Substitutions in a minibinder against a thioredoxin family protein

The target is a thioredoxin family protein from Chloroflexota.

Target sequence: MEIQLLYFEDCPSWQNALSNLRTVLKEIDLNIEINLREVKSDKEAQETKFLGSPSFQLNGQDFWHEERQSYWMNCRVYITPEGLKGWPTIEILRQKLVELITDKENIK

Starting binder sequence: GLMTEEEFERQVDFDKAQLPKNATLEDVEAVLEIVYAWVMKRGSVLSEEEIERRLEKRREEWKRANQ

The two are predicted to dock like this:
Amino acid sequence: MEIQLLYFEDCPSWQNALSNLRTVLKEIDLNIEINLREVKSDKEAQETKFLGSPSFQLNGQDFWHEERQSYWMNCRVYITPEGLKGWPTIEILRQKLVELITDKENIK
Amino acid sequence: GLMTEEEFERQVDFDKAQLPKNATLEDVEAVLEIVYAWVMKRGSVLSEEEIERRLEKRREEWKRANQ
Repeated sequence: MEIQLLYFEDCPSWQNALSNLRTVLKEIDLNIEINLREVKSDKEAQETKFLGSPSFQLNGQDFWHEERQSYWMNCRVYITPEGLKGWPTIEILRQKLVELITDKENIK
Repeated sequence: GLMTEEEFERQVDFDKAQLPKNATLEDVEAVLEIVYAWVMKRGSVLSEEEIERRLEKRREEWKRANQ
């Protein structure tokens, strides 16, 4: 099981996203290394199906998978109870991670 | 490298899929601030004055379309 955080270097939000992801992994007692993946071009965004910086992927699929006609280097916004943010809140991440981990364990 | 004019316009011409159906002006301001922070950190072929002018234009266009 591999978790990647995809970002571009000058994204203002990716460090907040990383901090929140680390908090959630610690809370649910998962000792999984987070692999940071810098996306450097629109071509790389296309290859990784990058939905904007920052993004989170489990085994290469975005946590909130969305199929697009094209992919490019964009900022990503997340809908939160506190309004639109450049990163998901701890509660949003926790709920999605628990869901994804439960689904993976139920896949045989 | 520097953000090109095309790359910048792509960021401020965000489609409806990034904004909720009931987006407020506060939501728009949050998105534009994220874009501004990125452009200033990366650097751009556009001057800071021109970037600020285009962000304000986009804000006003949204307000006009959603009043």

Every structure and every verdict on binding here comes from computer prediction, not from measurement.

Does the design with R to E at position 10, A to M at position 37 and R to K at position 42 show enhanced predicted affinity over the starting baseline? No, it is greatly diminished, and no reliable pose emerges. In the baseline, binder R10 on helix 1 forms a salt bridge with target D42 and rests against W72, while binder A37 and R42 on helix 2 touch target P12 and D10, respectively. A glutamate could repel target D42, though any of the substitutions may contribute.

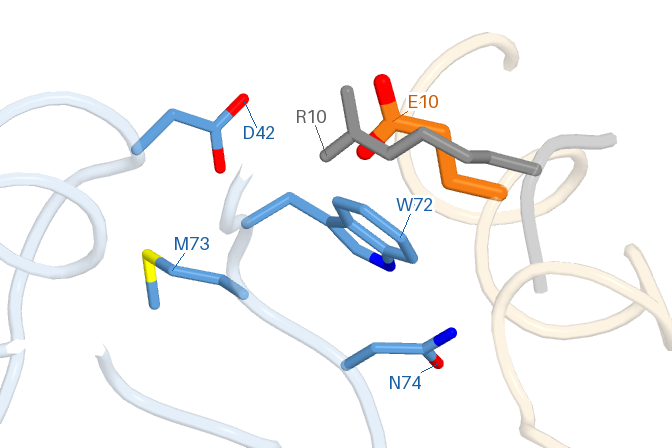
R to E at position 10 near target D42 and W72, with the old side chain gray, the new one orange and target residues blue. Throughout, dashed lines are the polar contacts of just the one model drawn; some don't hold up in repeat predictions, and the text doesn't count them.

Do D to I at position 27, W to R at position 38 and R to N at position 42 leave predicted affinity intact? No, it drops sharply, and the binder's placement becomes uncertain. Baseline D27 lies against target L84, and baseline W38 covers target F8, D10 and C75. Arginine may be hard to bury on that partly nonpolar patch, and asparagine at position 42 removes a positive charge beside target D10.

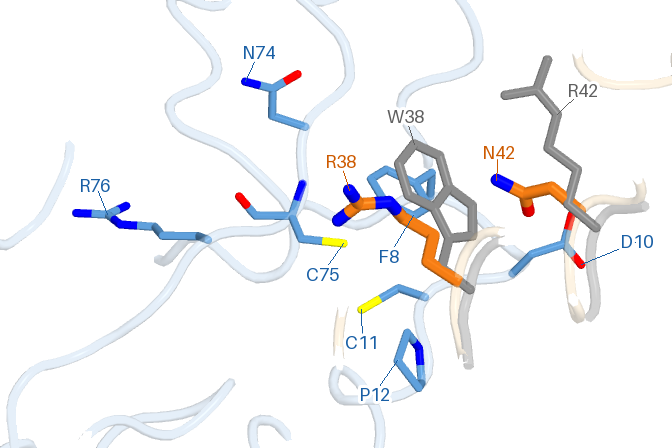
W to R at position 38 and R to N at position 42, overlaid on the baseline pose near target F8, D10 and C75.

After R to A at position 10, P to I at position 20 and R to M at position 42, is the binder predicted to attach better? No, it attaches far less well in the model, with no dependable pose. Both substituted arginines face target aspartates, so charge complementarity may suffer. Binder P20 touches target L84 from the loop after helix 1, and replacing this rigid residue could also loosen the loop.

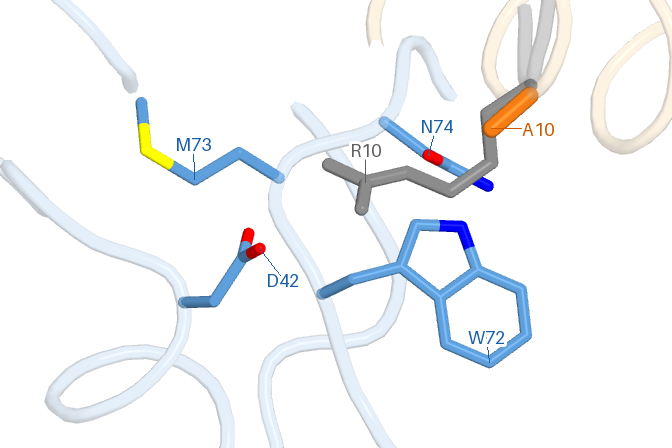
R to A at position 10, overlaid on the baseline pose near target D42 and W72.

Is computed affinity enhanced by R to Y at position 10, Q to W at position 11 and W to E at position 38? No, it is much diminished, and the new contacts cannot be established. Baseline Q11 hydrogen-bonds to the backbone of target M73 and leans on N74, a fit that bulky tryptophan may not reproduce. Tyrosine cannot keep the salt bridge to target D42, and glutamate at position 38 would bring a like charge toward target D10.

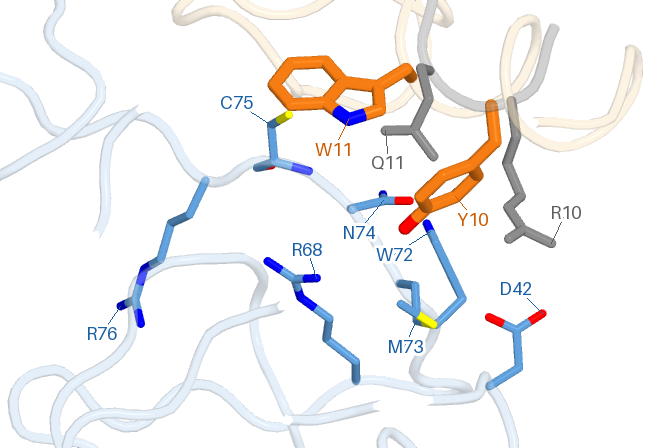
Q to W at position 11 and R to Y at position 10, overlaid on the baseline pose near target D42, W72 and M73.

Does predicted affinity survive R to N at position 10, Q to V at position 18 and R to K at position 42? No, it falls steeply, leaving no trustworthy pose, and the starting design remains the baseline. Binder Q18 sits against target V77. Valine there is shorter and has no side-chain hydrogen-bonding groups, but the loss of arginine at position 10 could equally explain the result.

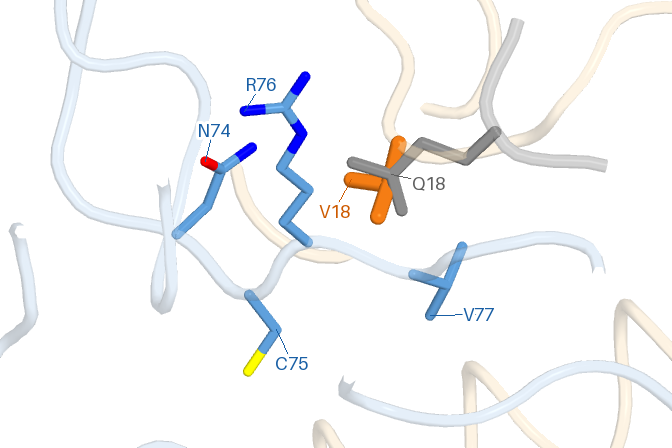
Q to V at position 18 near target C75, R76 and V77.

With W to L at position 38 alone, is the binder expected to attach better than before? Yes, it is predicted to attach far better, and this design becomes the baseline. Leucine keeps tryptophan's contacts with target F8, D10 and C75 and adds P12. Elsewhere, binder F14 gains contact with target W72, binder D15 with target V77, and binder I34 with target G86. The smaller hydrophobic side chain probably lets both helices settle more snugly onto the surface.

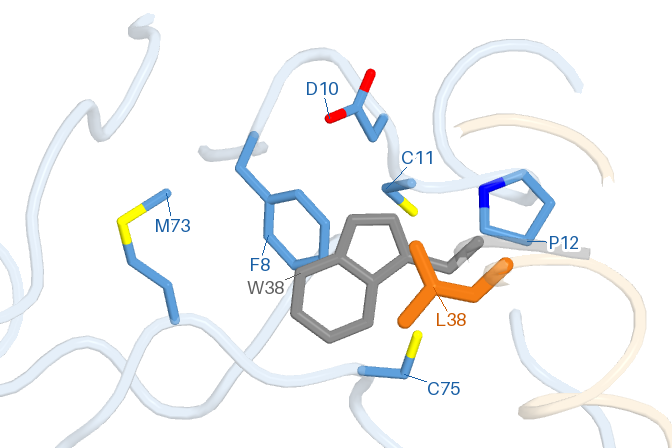
W to L at position 38 near target F8, D10, P12 and C75.

Does the design with D to Q at position 15, A to Q at position 37 and L to F at position 38 show enhanced predicted affinity? No, it is diminished. Binder Q15 trades contact with target V77 for a hydrogen bond to the C75 backbone. Positions 37 and 38 both lose target P12: the glutamine only grazes target D10, while the phenylalanine picks up C11. Binder Q18 also loses its contact with target R76 and the hydrogen bonds it makes in the baseline to the C75 and V77 backbone. These losses plausibly outweigh the gains.

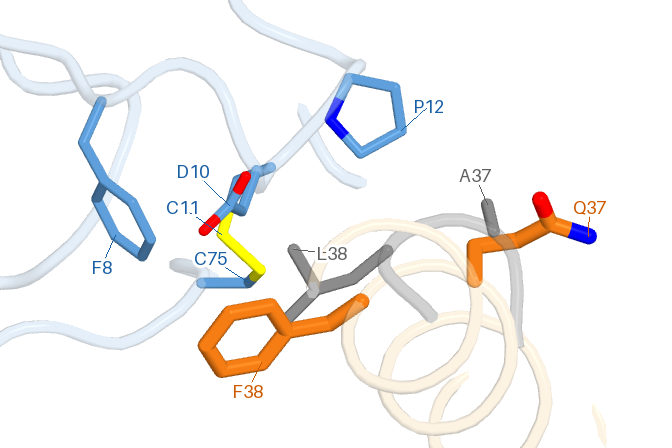
L to F at position 38 and A to Q at position 37 near target F8, D10, C11 and P12.

Do F to G at position 14, K to N at position 41 and R to K at position 42 leave modelled affinity unchanged? No, it actually increases, and all three enter the baseline. Binder K42 adds a salt bridge to target D10. Binder N41 hydrogen-bonds to the backbone of that same aspartate, whereas the old lysine bonds to the target C11 backbone and touches D10 and P12. Glycine gives up nearly all of phenylalanine's contact with target W72 and N74. Better polar pairing around target D10 may compensate, but no substitution is isolated.

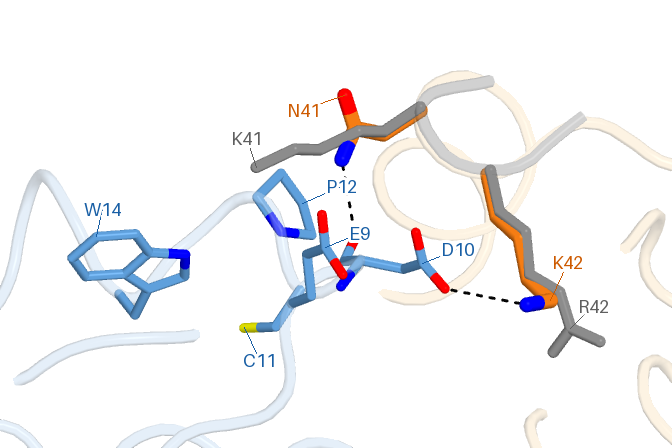
K to N at position 41 and R to K at position 42 near target D10, C11 and P12.

After Q to H at position 11, Q to D at position 18 and P to L at position 20, is attachment predicted to improve? No, it is predicted to be far weaker, and the pose shifts. Binder H11 still touches target N74 but lacks the hydrogen bond to M73. Binder D18 loses glutamine's hold on target C75, R76 and V77, and binder L20 leaves target L84. Binder D15, A30 and I34 lose contacts too, suggesting that the glutamines' bonds to the target backbone may help align the whole interface.

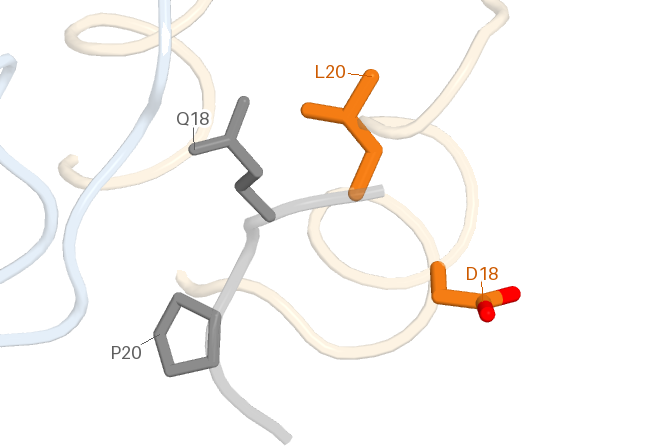
Q to D at position 18 and P to L at position 20, with the old binder overlaid on the new pose.

Is predicted affinity enhanced by D to I at position 15, R to Q at position 53 and K to A at position 57? Yes, it is enhanced, and this design is the new baseline. Binder I15 contacts target V77 as the aspartate does, but offers a nonpolar partner that should be less costly to bury. Binder Q11 gains target W72, while binder I34 loses target K85. Positions 53 and 57 on helix 3 make no lasting target contact before or after, though they could act through charge or folding.

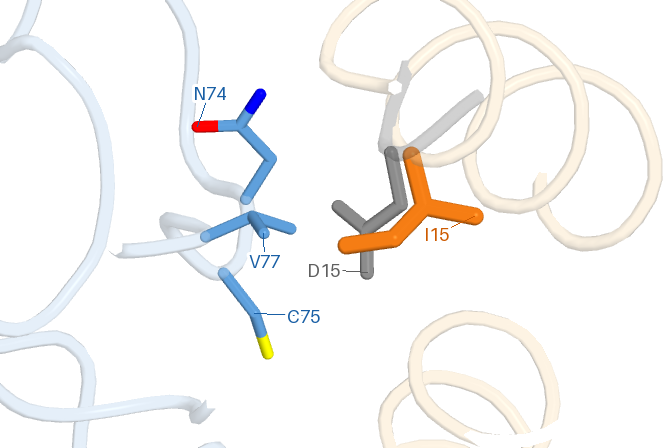
D to I at position 15 near target N74, C75 and V77.

Does computed affinity stay intact with Q to H at position 11, E to K at position 33 and A to L at position 37? No, it drops a long way, and the binder cannot be placed reliably. Baseline Q11 touches target W72 and N74 and bonds to the M73 backbone, an arrangement histidine may disturb. Leucine at position 37 might crowd target P12, while binder E33 has no regular target contact to lose.

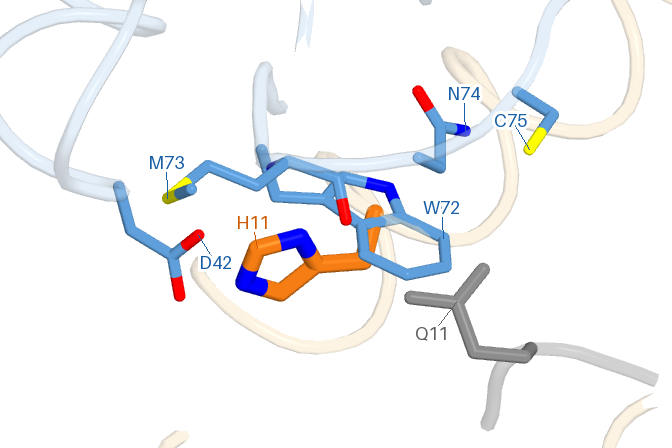
Q to H at position 11, overlaid on the baseline pose near target W72, M73 and N74.

With only Q to H at position 11, is the binder predicted to attach better? No, it attaches far less well in the model, again without a credible pose. This substitution is therefore enough to cause a large loss, so the preceding design says little about positions 33 and 37. Histidine can form hydrogen bonds, but its ring probably cannot match the reach and angle of glutamine's amide toward the target M73 backbone.

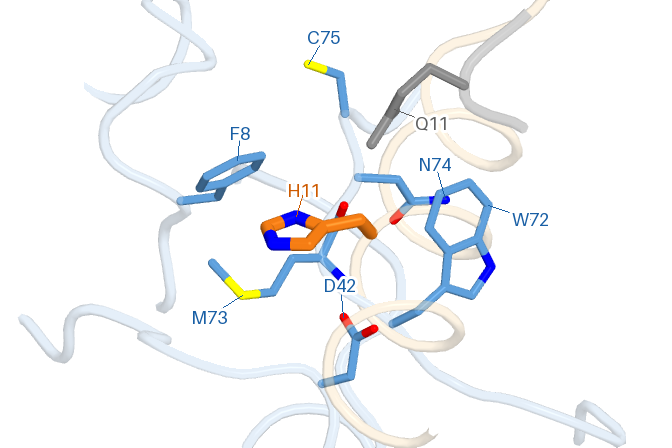
Q to H at position 11, overlaid on the baseline pose among target F8, W72, M73 and N74.

Does the design with R to K at position 10, P to M at position 20 and D to L at position 27 show enhanced predicted affinity? No, it is greatly diminished, and the pose is uncertain. Lysine keeps the charge facing target D42 but lacks arginine's flat guanidinium group, which may suit target W72. Binder P20 and D27 both meet target L84, so the trouble could instead lie there.

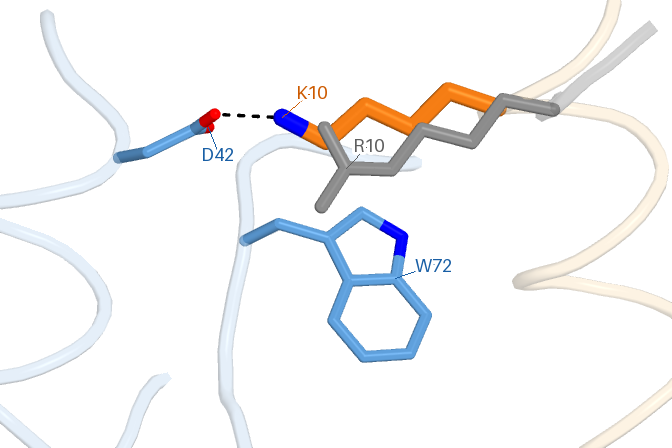
R to K at position 10 near target D42 and W72.

Do Q to G at position 18, L to I at position 19 and L to V at position 38 preserve predicted affinity? No, it falls sharply, with no dependable complex to inspect. Glycine removes the side chain that bonds to the backbone of target C75 and V77. Valine may reach target F8 less well than leucine, and it is less favorable in a helix. Binder L19 only brushes target L84, so its contacts explain little.

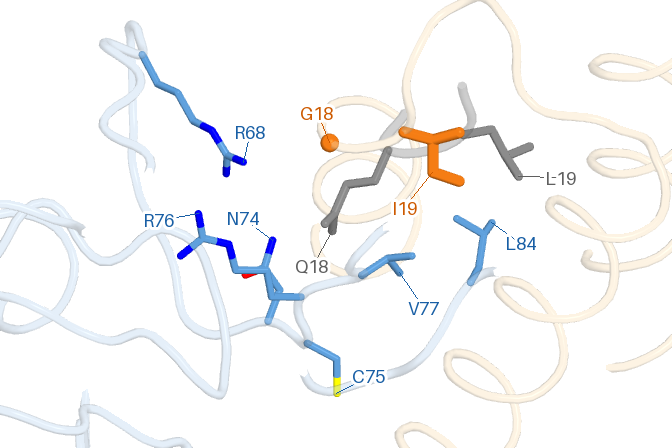
Q to G at position 18 and L to I at position 19 near target C75, R76, V77 and L84.

After R to V at position 10, L to W at position 19 and D to I at position 27, is the binder expected to hold on better? No, its predicted hold is far weaker, and its placement is unresolved. Valine cannot form the salt bridge to target D42. Tryptophan and isoleucine add hydrophobic bulk near target L84, but may not fit there or may simply fail to offset the missing arginine.

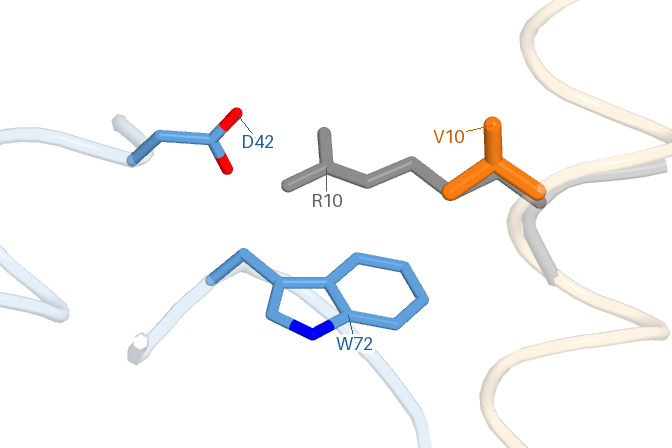
R to V at position 10, overlaid on the baseline pose near target D42 and W72.

Is modelled affinity enhanced by R to E at position 10, G to D at position 14 and L to A at position 38? No, it is much diminished, and no reliable pose results. Glutamate would face the like charge of target D42, and aspartate adds another acid where glycine just skims target W72. Alanine probably leaves a gap where leucine covers target F8, D10 and C75.

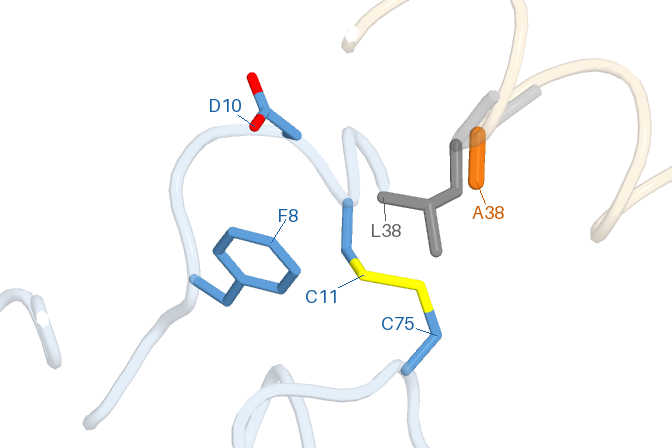
L to A at position 38, overlaid on the baseline pose near target F8, D10 and C75.

Do D to Y at position 27, A to G at position 30 and N to F at position 41 leave predicted affinity intact? No, it drops. Binder F41 spreads over target D10, C11 and P12 but forfeits the hydrogen bond to the D10 backbone. Binder positions 20 and 27 switch from target L84 to I79, and G30 hardly reaches L84, although binder L19 now does. Binder I34 moves from target C75 to V77, which binder V31 loses. The new packing apparently does not repay what is given up.

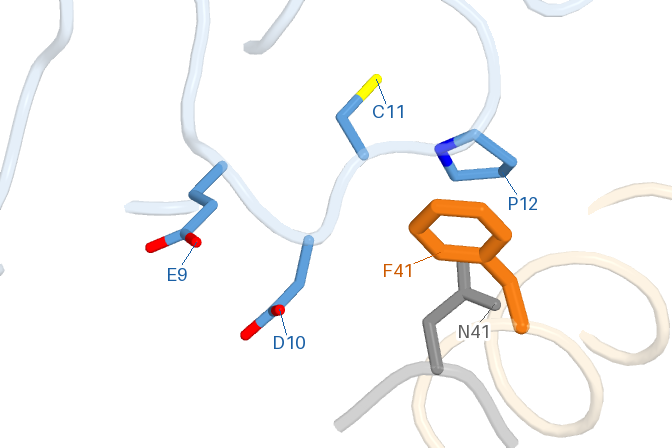
N to F at position 41 near target D10, C11 and P12.

After R to F at position 10, D to R at position 27 and I to M at position 34, is the binder predicted to attach better? No, it attaches far less well in the model, and the new contacts cannot be trusted. Phenylalanine might lie against target W72 but cannot pair with the charge of D42. The other substitutions reverse a charge beside target L84 and put a more flexible side chain over target C75, so the cause remains open.

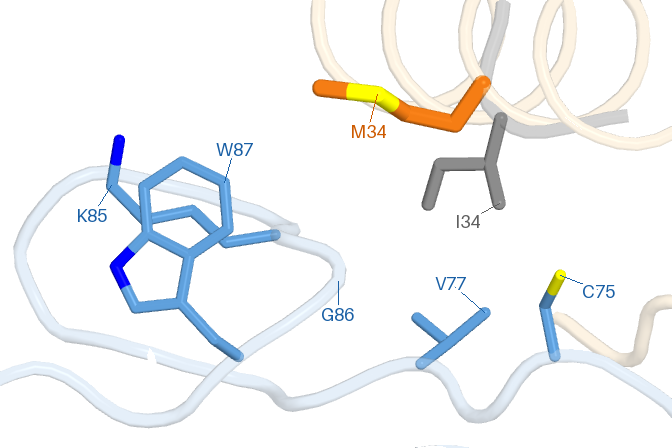
I to M at position 34, overlaid on the baseline pose near target C75, V77 and G86.

The best design overall carries F to G at position 14, D to I at position 15, W to L at position 38, K to N at position 41, R to K at position 42, R to Q at position 53 and K to A at position 57. It is predicted to bind far better than the start, and its interface is modelled with confidence.

Final binder sequence: GLMTEEEFERQVDGIKAQLPKNATLEDVEAVLEIVYALVMNKGSVLSEEEIEQRLEARREEWKRANQ

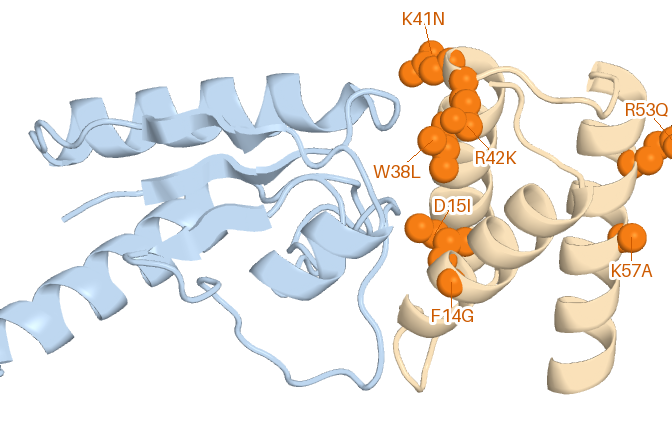
The whole final complex, with the target pale blue, the binder pale orange and side chains that differ from the start as orange spheres.

On binder helix 1, the predictions favor glutamines that hydrogen-bond to the target backbone: Q11 to target M73, and Q18 to target C75 and V77. They also favor keeping binder R10 against target D42 and W72. Every design replacing it fares far worse, although it is never replaced alone.

On helix 2, the clearest preference is for a medium-sized hydrophobic side chain, leucine, at position 38 over target F8, D10 and C75. Binder I34 and A37 pack nearby on target C75 and P12, respectively. Binder I15 and V31 cover target V77, and binder P20, D27, A30 and V31 surround target L84. Beside target D10, the predictions favor asparagine at position 41 and lysine at position 42, though these arrive together with glycine at position 14, and the lysine's salt bridge is absent from the final model.

The predictions argue most directly against histidine at position 11 and tryptophan at position 38. More tentatively, since the evidence comes from combined substitutions, they disfavor charged, smaller or other aromatic residues at position 38, replacing the residues around target L84, and trading hydrogen bonds to the target backbone for hydrophobic bulk.